# Antibody Fv variants against a RelE/ParE family toxin

The target is a bacterial type II toxin-antitoxin system RelE/ParE family toxin.

Target sequence: MQVTIQLLSSAINDLLDARRFYEQQRNGLGAYFFDSIFADIDKLTLYAGCHPKYFGYYRMLAKKFPYAIYYKMNDTSVAVVWRILDMRRSPYKIKQLLP

Starting Fv, numbered sequentially along each chain: VH: EVQLVQSGAEVKKPGSSVKVSCKASGGSFSDYAISWVRQAPGQGLEWMGGIEPLLGAANYAQKFQGRVTITADESTSTAYMELSSLRSEDTAVYYCARDEYGGGAPVIWGQGTLVTVSS VL: NFMLTQPHSVSESPGKTVTISCTRSSGNIDLDAVYWYQQRPGSAPTTVIYRDDNRPSGVPDRFSGSIDSSSNSASLTISGLKTEDEADYYCQSLDQSLERAVFGGGTKLTVL

In silico complex, binder last:
Amino acid sequence: MQVTIQLLSSAINDLLDARRFYEQQRNGLGAYFFDSIFADIDKLTLYAGCHPKYFGYYRMLAKKFPYAIYYKMNDTSVAVVWRILDMRRSPYKIKQLLP
Amino acid sequence: EVQLVQSGAEVKKPGSSVKVSCKASGGSFSDYAISWVRQAPGQGLEWMGGIEPLLGAANYAQKFQGRVTITADESTSTAYMELSSLRSEDTAVYYCARDEYGGGAPVIWGQGTLVTVSS
Amino acid sequence: NFMLTQPHSVSESPGKTVTISCTRSSGNIDLDAVYWYQQRPGSAPTTVIYRDDNRPSGVPDRFSGSIDSSSNSASLTISGLKTEDEADYYCQSLDQSLERAVFGGGTKLTVL
């Protein structure tokens, strides 16, 4: 049974903020960031629940960018993505962003 | 500008323990994972374990479970690897390596510490 | 868990191109980032490729990394070979579910 993926508004805002940051670095880099992170998110349809937990959330590492996708499982069928955060942030600051 | 400086070479007898240090400079110590990797003479790289310093949790390769202890001291920016019950086949160069989560920067390697186990 | 398999050795002439493969035994090579390390005799490893295809500052652009999903492998390609490229090369990936690093067995590159 495939897992359904939901993104909270907080995760969507994280993506928009990061896209703006990368687009300012180089034209088109924000779009590449989006495509890469959504490809990572799609992995949850098969691998949700298999990742280690940090601060009460499953953490999946993105492949192409230094980001982590923090999610929770509603039962075994829905992965709810709460935050998509830059891993270069202090773990202390990341903990503050995960209610 | 990040550097990892390891403690000096050691000669040990079988059955003893060794504790190798790895001091980080030029960056924030608690923001990264520290891994320990060893290399026996003429052999490849073998991962032993690692630690996330702020989280305090260490993880070990199954081969070394029960013989290795990895710790970190944030106040001195130093990670430690202690290997007990030494055997001659533990003769190797022991490396620490620092990895940014998510691969945002290249892995930085320490210079290595030769541990020789001989009777 | 999985293994990364590399050829034991490769050789090629100066000025030519060599490709070193790194094949993942189970699971998809696309799931986790791949790193490449160069180790010259008597020296610590240094990173030549990170996150599949990125070069650290100071690494010549004749070093490149790539992923081949169909063969479930990563490759390190070195063009314009120089005698100073003679070294051992290791690939490495992460098993995220076990939080463990996995190293390939290493490849000895000889420049003849």

Every structure and outcome here reflects how a prediction model sees the interface, and none is a laboratory measurement.

## Light-chain L31S, Q96Y and S97W

Combining L31S in CDR-L1 with Q96Y and S97W in CDR-L3 reduces predicted binding, so the starting design remains the parent. In the parent, light-chain L31 rests against target K43 and Y47, Q96 hydrogen-bonds to the backbone of target L61, and S97 grazes target C50 and P52. The variant cannot be placed reliably. Lost leucine packing or crowding by the new rings could be responsible, but the effects cannot be separated.

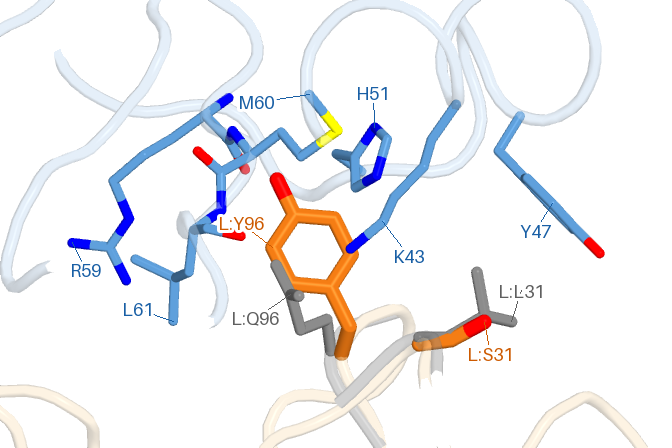
Light-chain Q96Y and L31S are laid onto the parent's pose, with old side chains gray, new ones orange, and target K43, Y47, H51 and L61 among the residues in blue. The close-ups each come from a single predicted structure, whose polar contacts are dashed; some don't hold up in repeat predictions, and the text doesn't count them.

## Heavy-chain L54H

With L54H in CDR-H2, the variant outperforms the parent in silico and takes its place. Leucine lies against target P91 and Y92, whereas histidine keeps only P91. Elsewhere, light-chain R51 moves a hydrogen bond from the backbone of target K64 to that of K63, while light-chain I29 and D30 lose a hydrogen bond and a salt bridge, respectively, to K63. These contacts do not explain the gain.

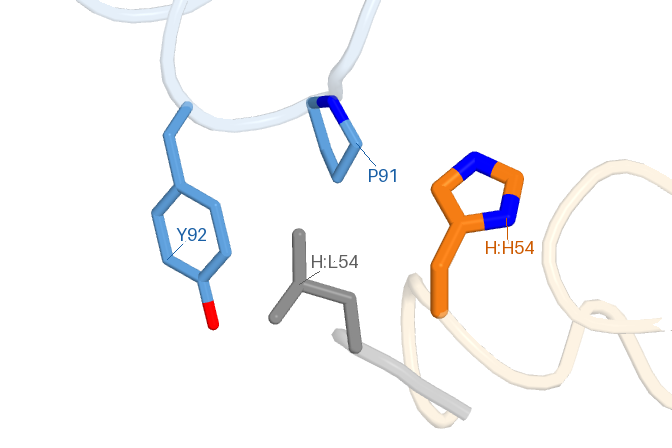
Heavy-chain L54H is shown with target P91 and Y92.

## Light-chain R51Y

Predicted binding falls sharply with R51Y in CDR-L2, and the parent stays. The arginine hydrogen-bonds to the backbone of target K63, lies along target K64 and bonds to it through its own backbone. No dependable pose emerges for the variant, though a rigid ring plausibly cannot match arginine's reach and hydrogen bonding along this loop.

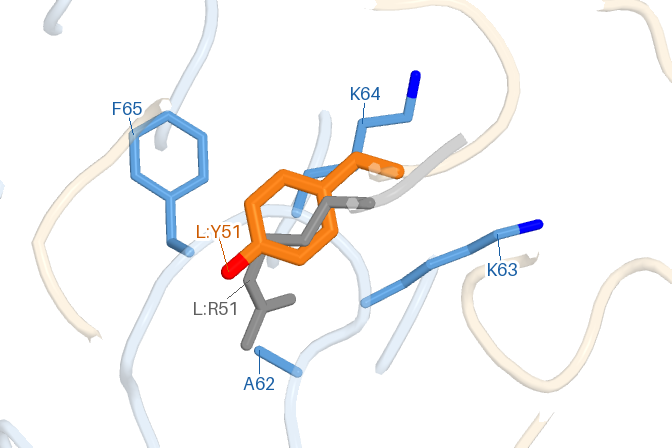
Light-chain R51Y appears beside target A62, K63, K64 and F65.

## Light-chain A33G

The CDR-L1 substitution A33G underperforms by a wide margin in silico and is dropped. Alanine only brushes target K63, and the variant's placement is uncertain, so contacts say little about a loss this large. Glycine may loosen the loop that carries light-chain D30 and L31.

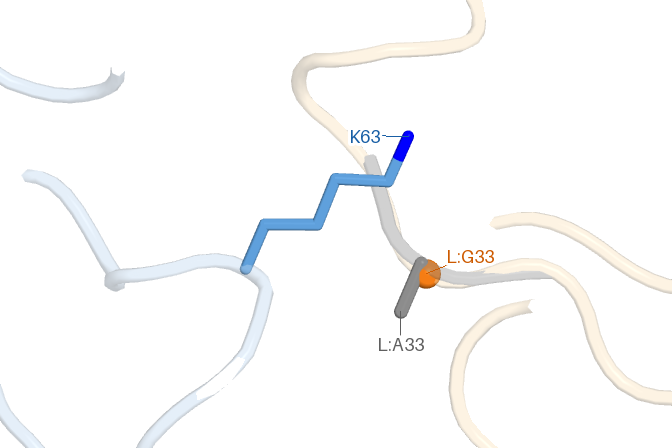
Light-chain A33G is overlaid on the parent's pose near target K63.

## Light-chain R51E

R51E in CDR-L2 lowers predicted binding, so arginine is retained. A negative charge might seem suited to target K63 and K64, but the model finds no convincing arrangement for it. The parent's arginine donates a hydrogen bond to the target backbone, which a glutamate side chain cannot do, and this may matter more than matching charges.

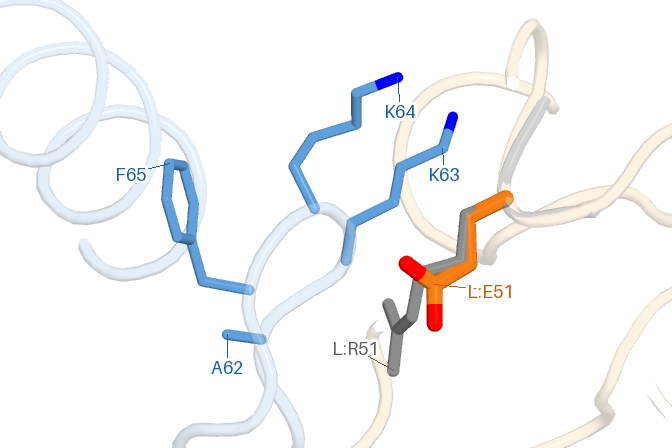
Light-chain R51E is laid onto the parent's pose beside target A62, K63, K64 and F65.

## Light-chain S97M

Predicted binding improves with S97M in CDR-L3, which joins heavy-chain L54H in the parent. Serine scarcely reaches target C50 and P52, while methionine settles against target Y47 and C50. Its longer, flexible, nonpolar side chain probably covers surface that serine leaves open.

Light-chain I29 and D30 also recover their hydrogen bond and salt bridge to target K63, and heavy-chain L55 meets target P91. Light-chain L31 gives up its backbone hydrogen bond to target K43.

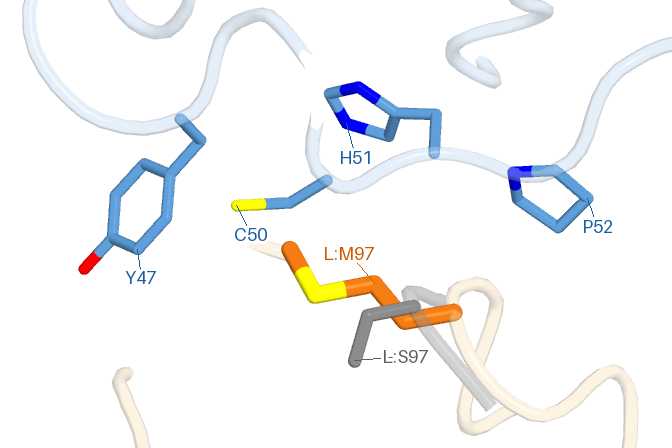
Light-chain S97M is shown with target Y47, C50, H51 and P52.

## Heavy-chain D31N, H54V and G102V

Together, D31N in CDR-H1, H54V in CDR-H2 and G102V in CDR-H3 outperform the parent in silico, and all are carried forward. Heavy-chain D31 lies against target S90, whereas asparagine contacts target R88 and hydrogen-bonds to its backbone, a role suited to an amide. H54 touches only target Y92 in this parent, and the compact, nonpolar valine meets both P91 and Y92. G102 has no stable target contact, and valine there just skims target R59 and M87.

Light-chain D52 loses its packing against target K63. The changes at positions 31 and 54 look helpful, but no variant isolates any of the three.

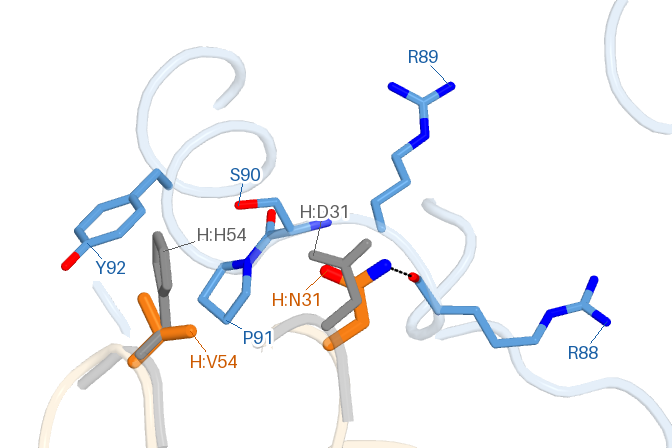
Heavy-chain D31N and H54V appear with target R88, R89, S90, P91 and Y92.

## Heavy-chain G56D

G56D in CDR-H2 leaves predicted binding essentially unchanged and is not adopted. Neither glycine nor aspartate holds a steady contact with the target, which fits the neutral result. Elsewhere, heavy-chain N31 gains contact with target S90, and light-chain R51 loses the hydrogen bond from its backbone to target K64.

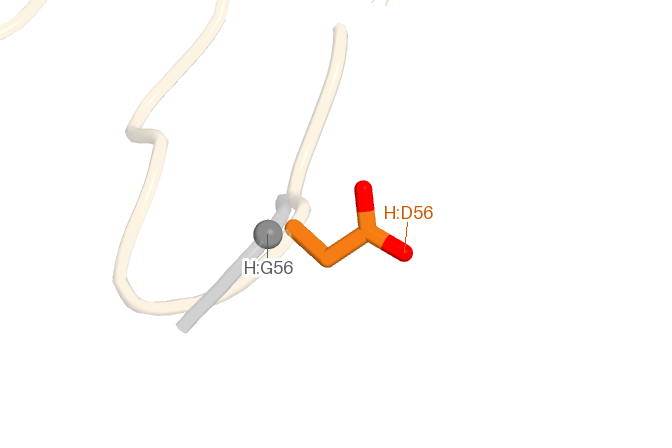
Heavy-chain G56D is shown with no target residue near enough to draw.

## Light-chain L31I, R51N and D53P

A variant carrying L31I in CDR-L1 with R51N and D53P in CDR-L2 shows greatly reduced predicted binding and is set aside. In the parent, light-chain L31 contacts target K43 and Y47. R51 hydrogen-bonds with target K64 and stretches across F65 and P66, while D53 forms a salt bridge with the same lysine.

The variant has no trustworthy pose. Asparagine is much shorter than arginine, proline removes a charge and constrains the backbone, and isoleucine alters the packing shape, so any of them could contribute.

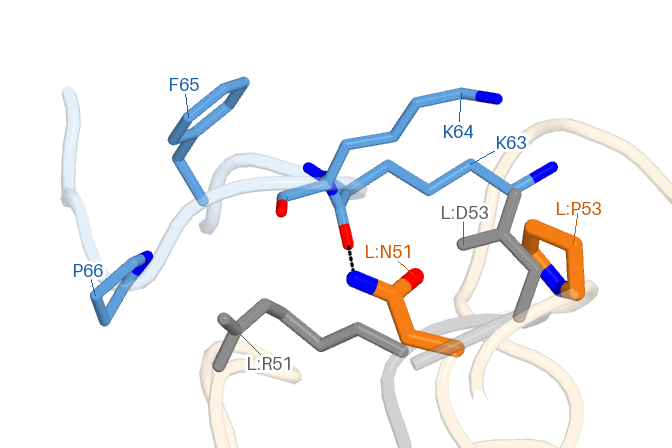
Light-chain R51N and D53P are drawn with target K63, K64, F65 and P66.

## Heavy-chain Y101L

In CDR-H3, Y101L underperforms in silico, and the parent keeps its tyrosine. The ring sits against target P66 and M87, while leucine makes only glancing contact with M87. Light-chain R51 also comes away from target F65. This nonpolar patch seems to need the reach and flat face of a ring, beyond hydrophobicity alone.

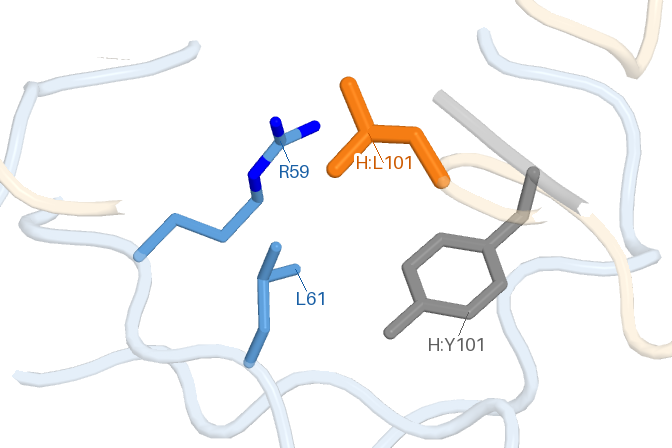
Heavy-chain Y101L is shown near target R59 and L61, with the parent laid onto the variant's pose.

## Heavy-chain S30L and L55Y with light-chain E99Y

Predicted binding is reduced when S30L in CDR-H1 and L55Y in CDR-H2 accompany E99Y in CDR-L3, and none is kept. The heavy chain actually gains contacts. Leucine at 30 lies against target P91 and Y92, where serine hardly reaches P91. Tyrosine at 55 adds target Y54 to the existing F55 and P91, and heavy-chain E74 gains a hydrogen bond to target Y92.

Light-chain E99, however, forms a salt bridge with target R59, hydrogen-bonds to target Y54 and rests on P52 and Y54, while its replacement merely brushes Y54 and R59. That loss may outweigh the added packing, although E99Y is not tested alone.

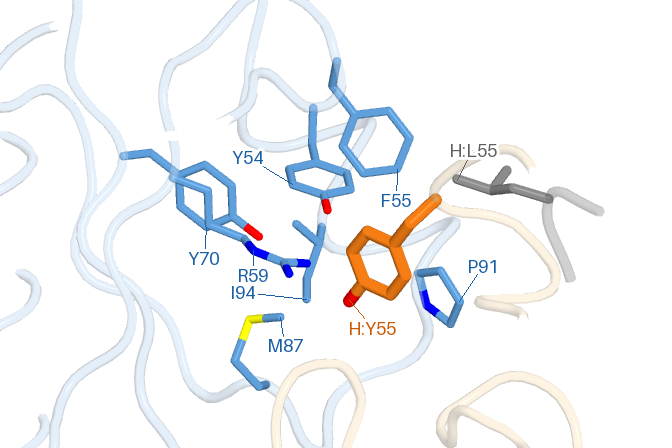
Heavy-chain L55Y is shown among target residues including Y54, F55, R59 and P91, with the parent laid onto the variant's pose.

## Light-chain R51Y in the updated parent

Repeated on the current parent, R51Y in CDR-L2 again underperforms in silico, and arginine stays. This time the contacts can be read. Tyrosine lies across target K63, K64, F65 and P66, and light-chain D52 regains packing against K63, but the hydrogen bonds between position 51 and target K64 disappear. Broader packing apparently does not make up for them.

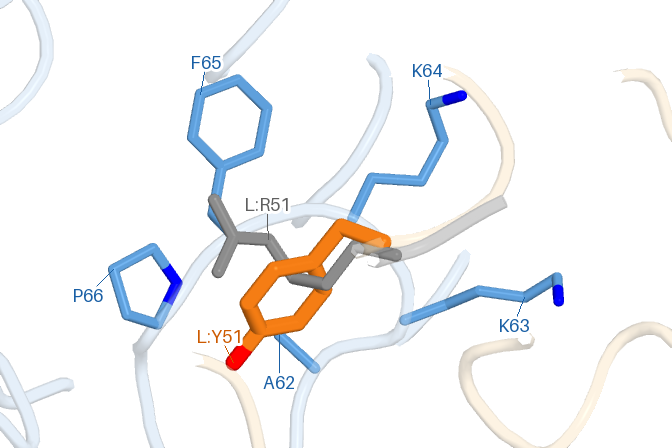
Light-chain R51Y appears with target A62, K63, K64, F65 and P66.

## Light-chain D52W

D52W in CDR-L2 brings a large drop in predicted binding and is discarded. The parent's aspartate forms a salt bridge with target K63, and the model cannot settle on a pose for the variant. Tryptophan removes the charge and adds considerable bulk, either of which could disrupt the fit around the lysine.

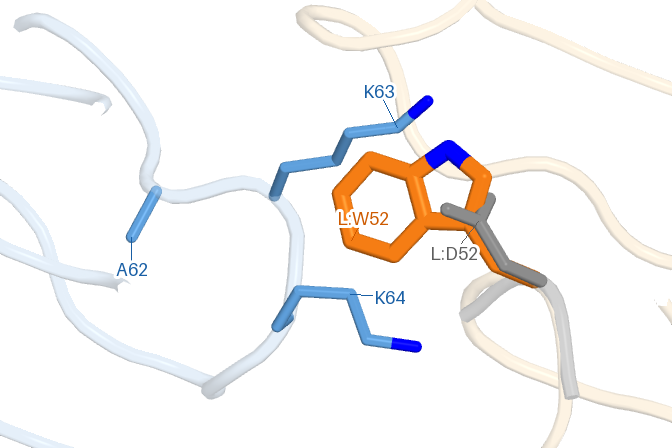
Light-chain D52W is overlaid on the parent's pose beside target A62, K63 and K64.

## Light-chain D53L

The neighbouring CDR-L2 substitution D53L reduces predicted binding, leaving the parent in place. Aspartate pairs with the charge of target K64, whereas leucine only grazes target Y32 and K64. The hydrogen bond from the backbone of light-chain R51 to K64 is also lost, suggesting that the salt bridge helps position this lysine.

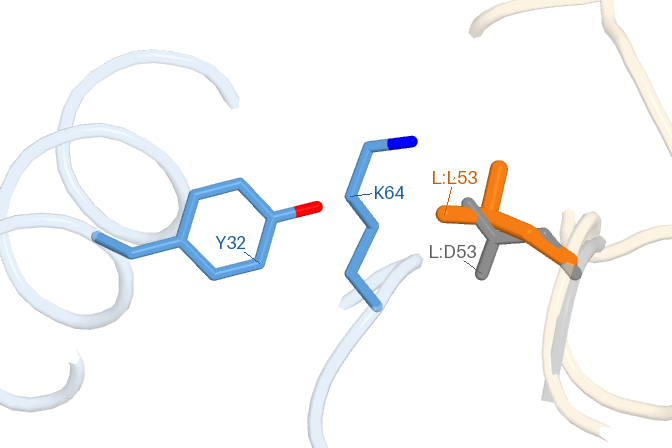
Light-chain D53L is drawn with target Y32 and K64.

## Heavy-chain N31Y with light-chain D52N and M97G

With N31Y in CDR-H1, D52N in CDR-L2 and M97G in CDR-L3, the variant severely underperforms in silico and is not carried forward. Its pose is uncertain, so only the parent's contacts offer clues. N31Y removes the amide that bonds to the backbone of target R88, and D52N neutralizes a partner of target K63. M97G deletes the side chain covering target Y47, C50 and H51. The loss cannot be assigned to any one substitution.

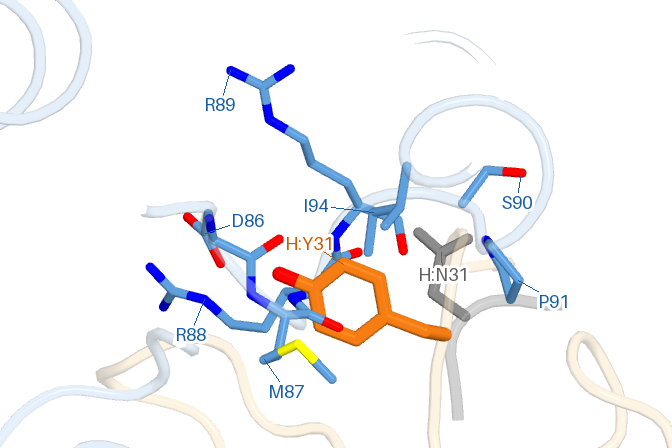
Heavy-chain N31Y is laid onto the parent's pose near target D86 through P91 and I94.

## The best design

The best design carries heavy-chain D31N, L54V (by way of histidine) and G102V, together with light-chain S97M. It far outperforms the starting Fv in silico, and its interface is modelled with confidence.

Final Fv: VH: EVQLVQSGAEVKKPGSSVKVSCKASGGSFSNYAISWVRQAPGQGLEWMGGIEPVLGAANYAQKFQGRVTITADESTSTAYMELSSLRSEDTAVYYCARDEYVGGAPVIWGQGTLVTVSS VL: NFMLTQPHSVSESPGKTVTISCTRSSGNIDLDAVYWYQQRPGSAPTTVIYRDDNRPSGVPDRFSGSIDSSSNSASLTISGLKTEDEADYYCQSLDQMLERAVFGGGTKLTVL

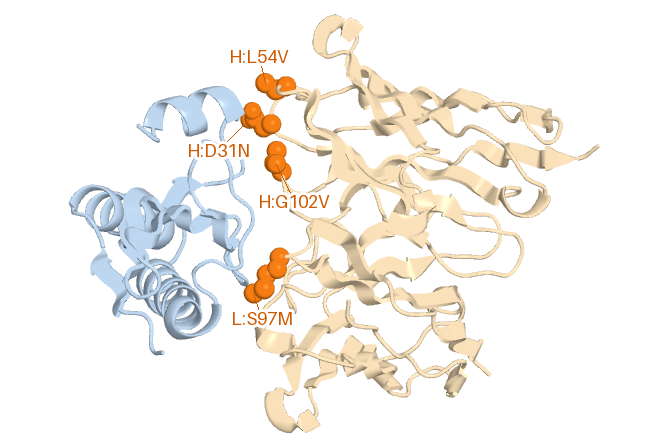
The whole final complex shows the target in pale blue and the Fv in pale orange, with side chains that differ from the start as orange spheres.

## What this target wants from a binder

Around target K63 and K64, the predictions favor a polar network. Light-chain D30 and D52 offer acidic side chains to K63, which also meets the backbone of light-chain I29 and the methyl group of A33. Light-chain D53 pairs with target K64, and R51 combines hydrogen bonding with packing along the same target loop. In CDR-L3, the favored design keeps glutamine at 96 for the backbone of target L61 and glutamate at 99 for target R59 and Y54, although these are changed only in combinations.

On the nonpolar patches, the predictions favor methionine at light-chain 97 against target Y47 and C50, alongside light-chain L31, and tyrosine at heavy-chain 101 against target P66 and M87. Aliphatic heavy-chain V54 and L55 cover target F55, P91 and Y92, while the amide of heavy-chain N31 reaches the backbone of target R88. Support for these last three comes from combined substitutions.

The predictions disfavor tyrosine or glutamate at light-chain 51, hydrophobic replacements for the CDR-L2 aspartates, glycine at light-chain 33 and leucine at heavy-chain 101. They tend to reward added packing when the salt bridges and the hydrogen bonding of light-chain R51 are preserved.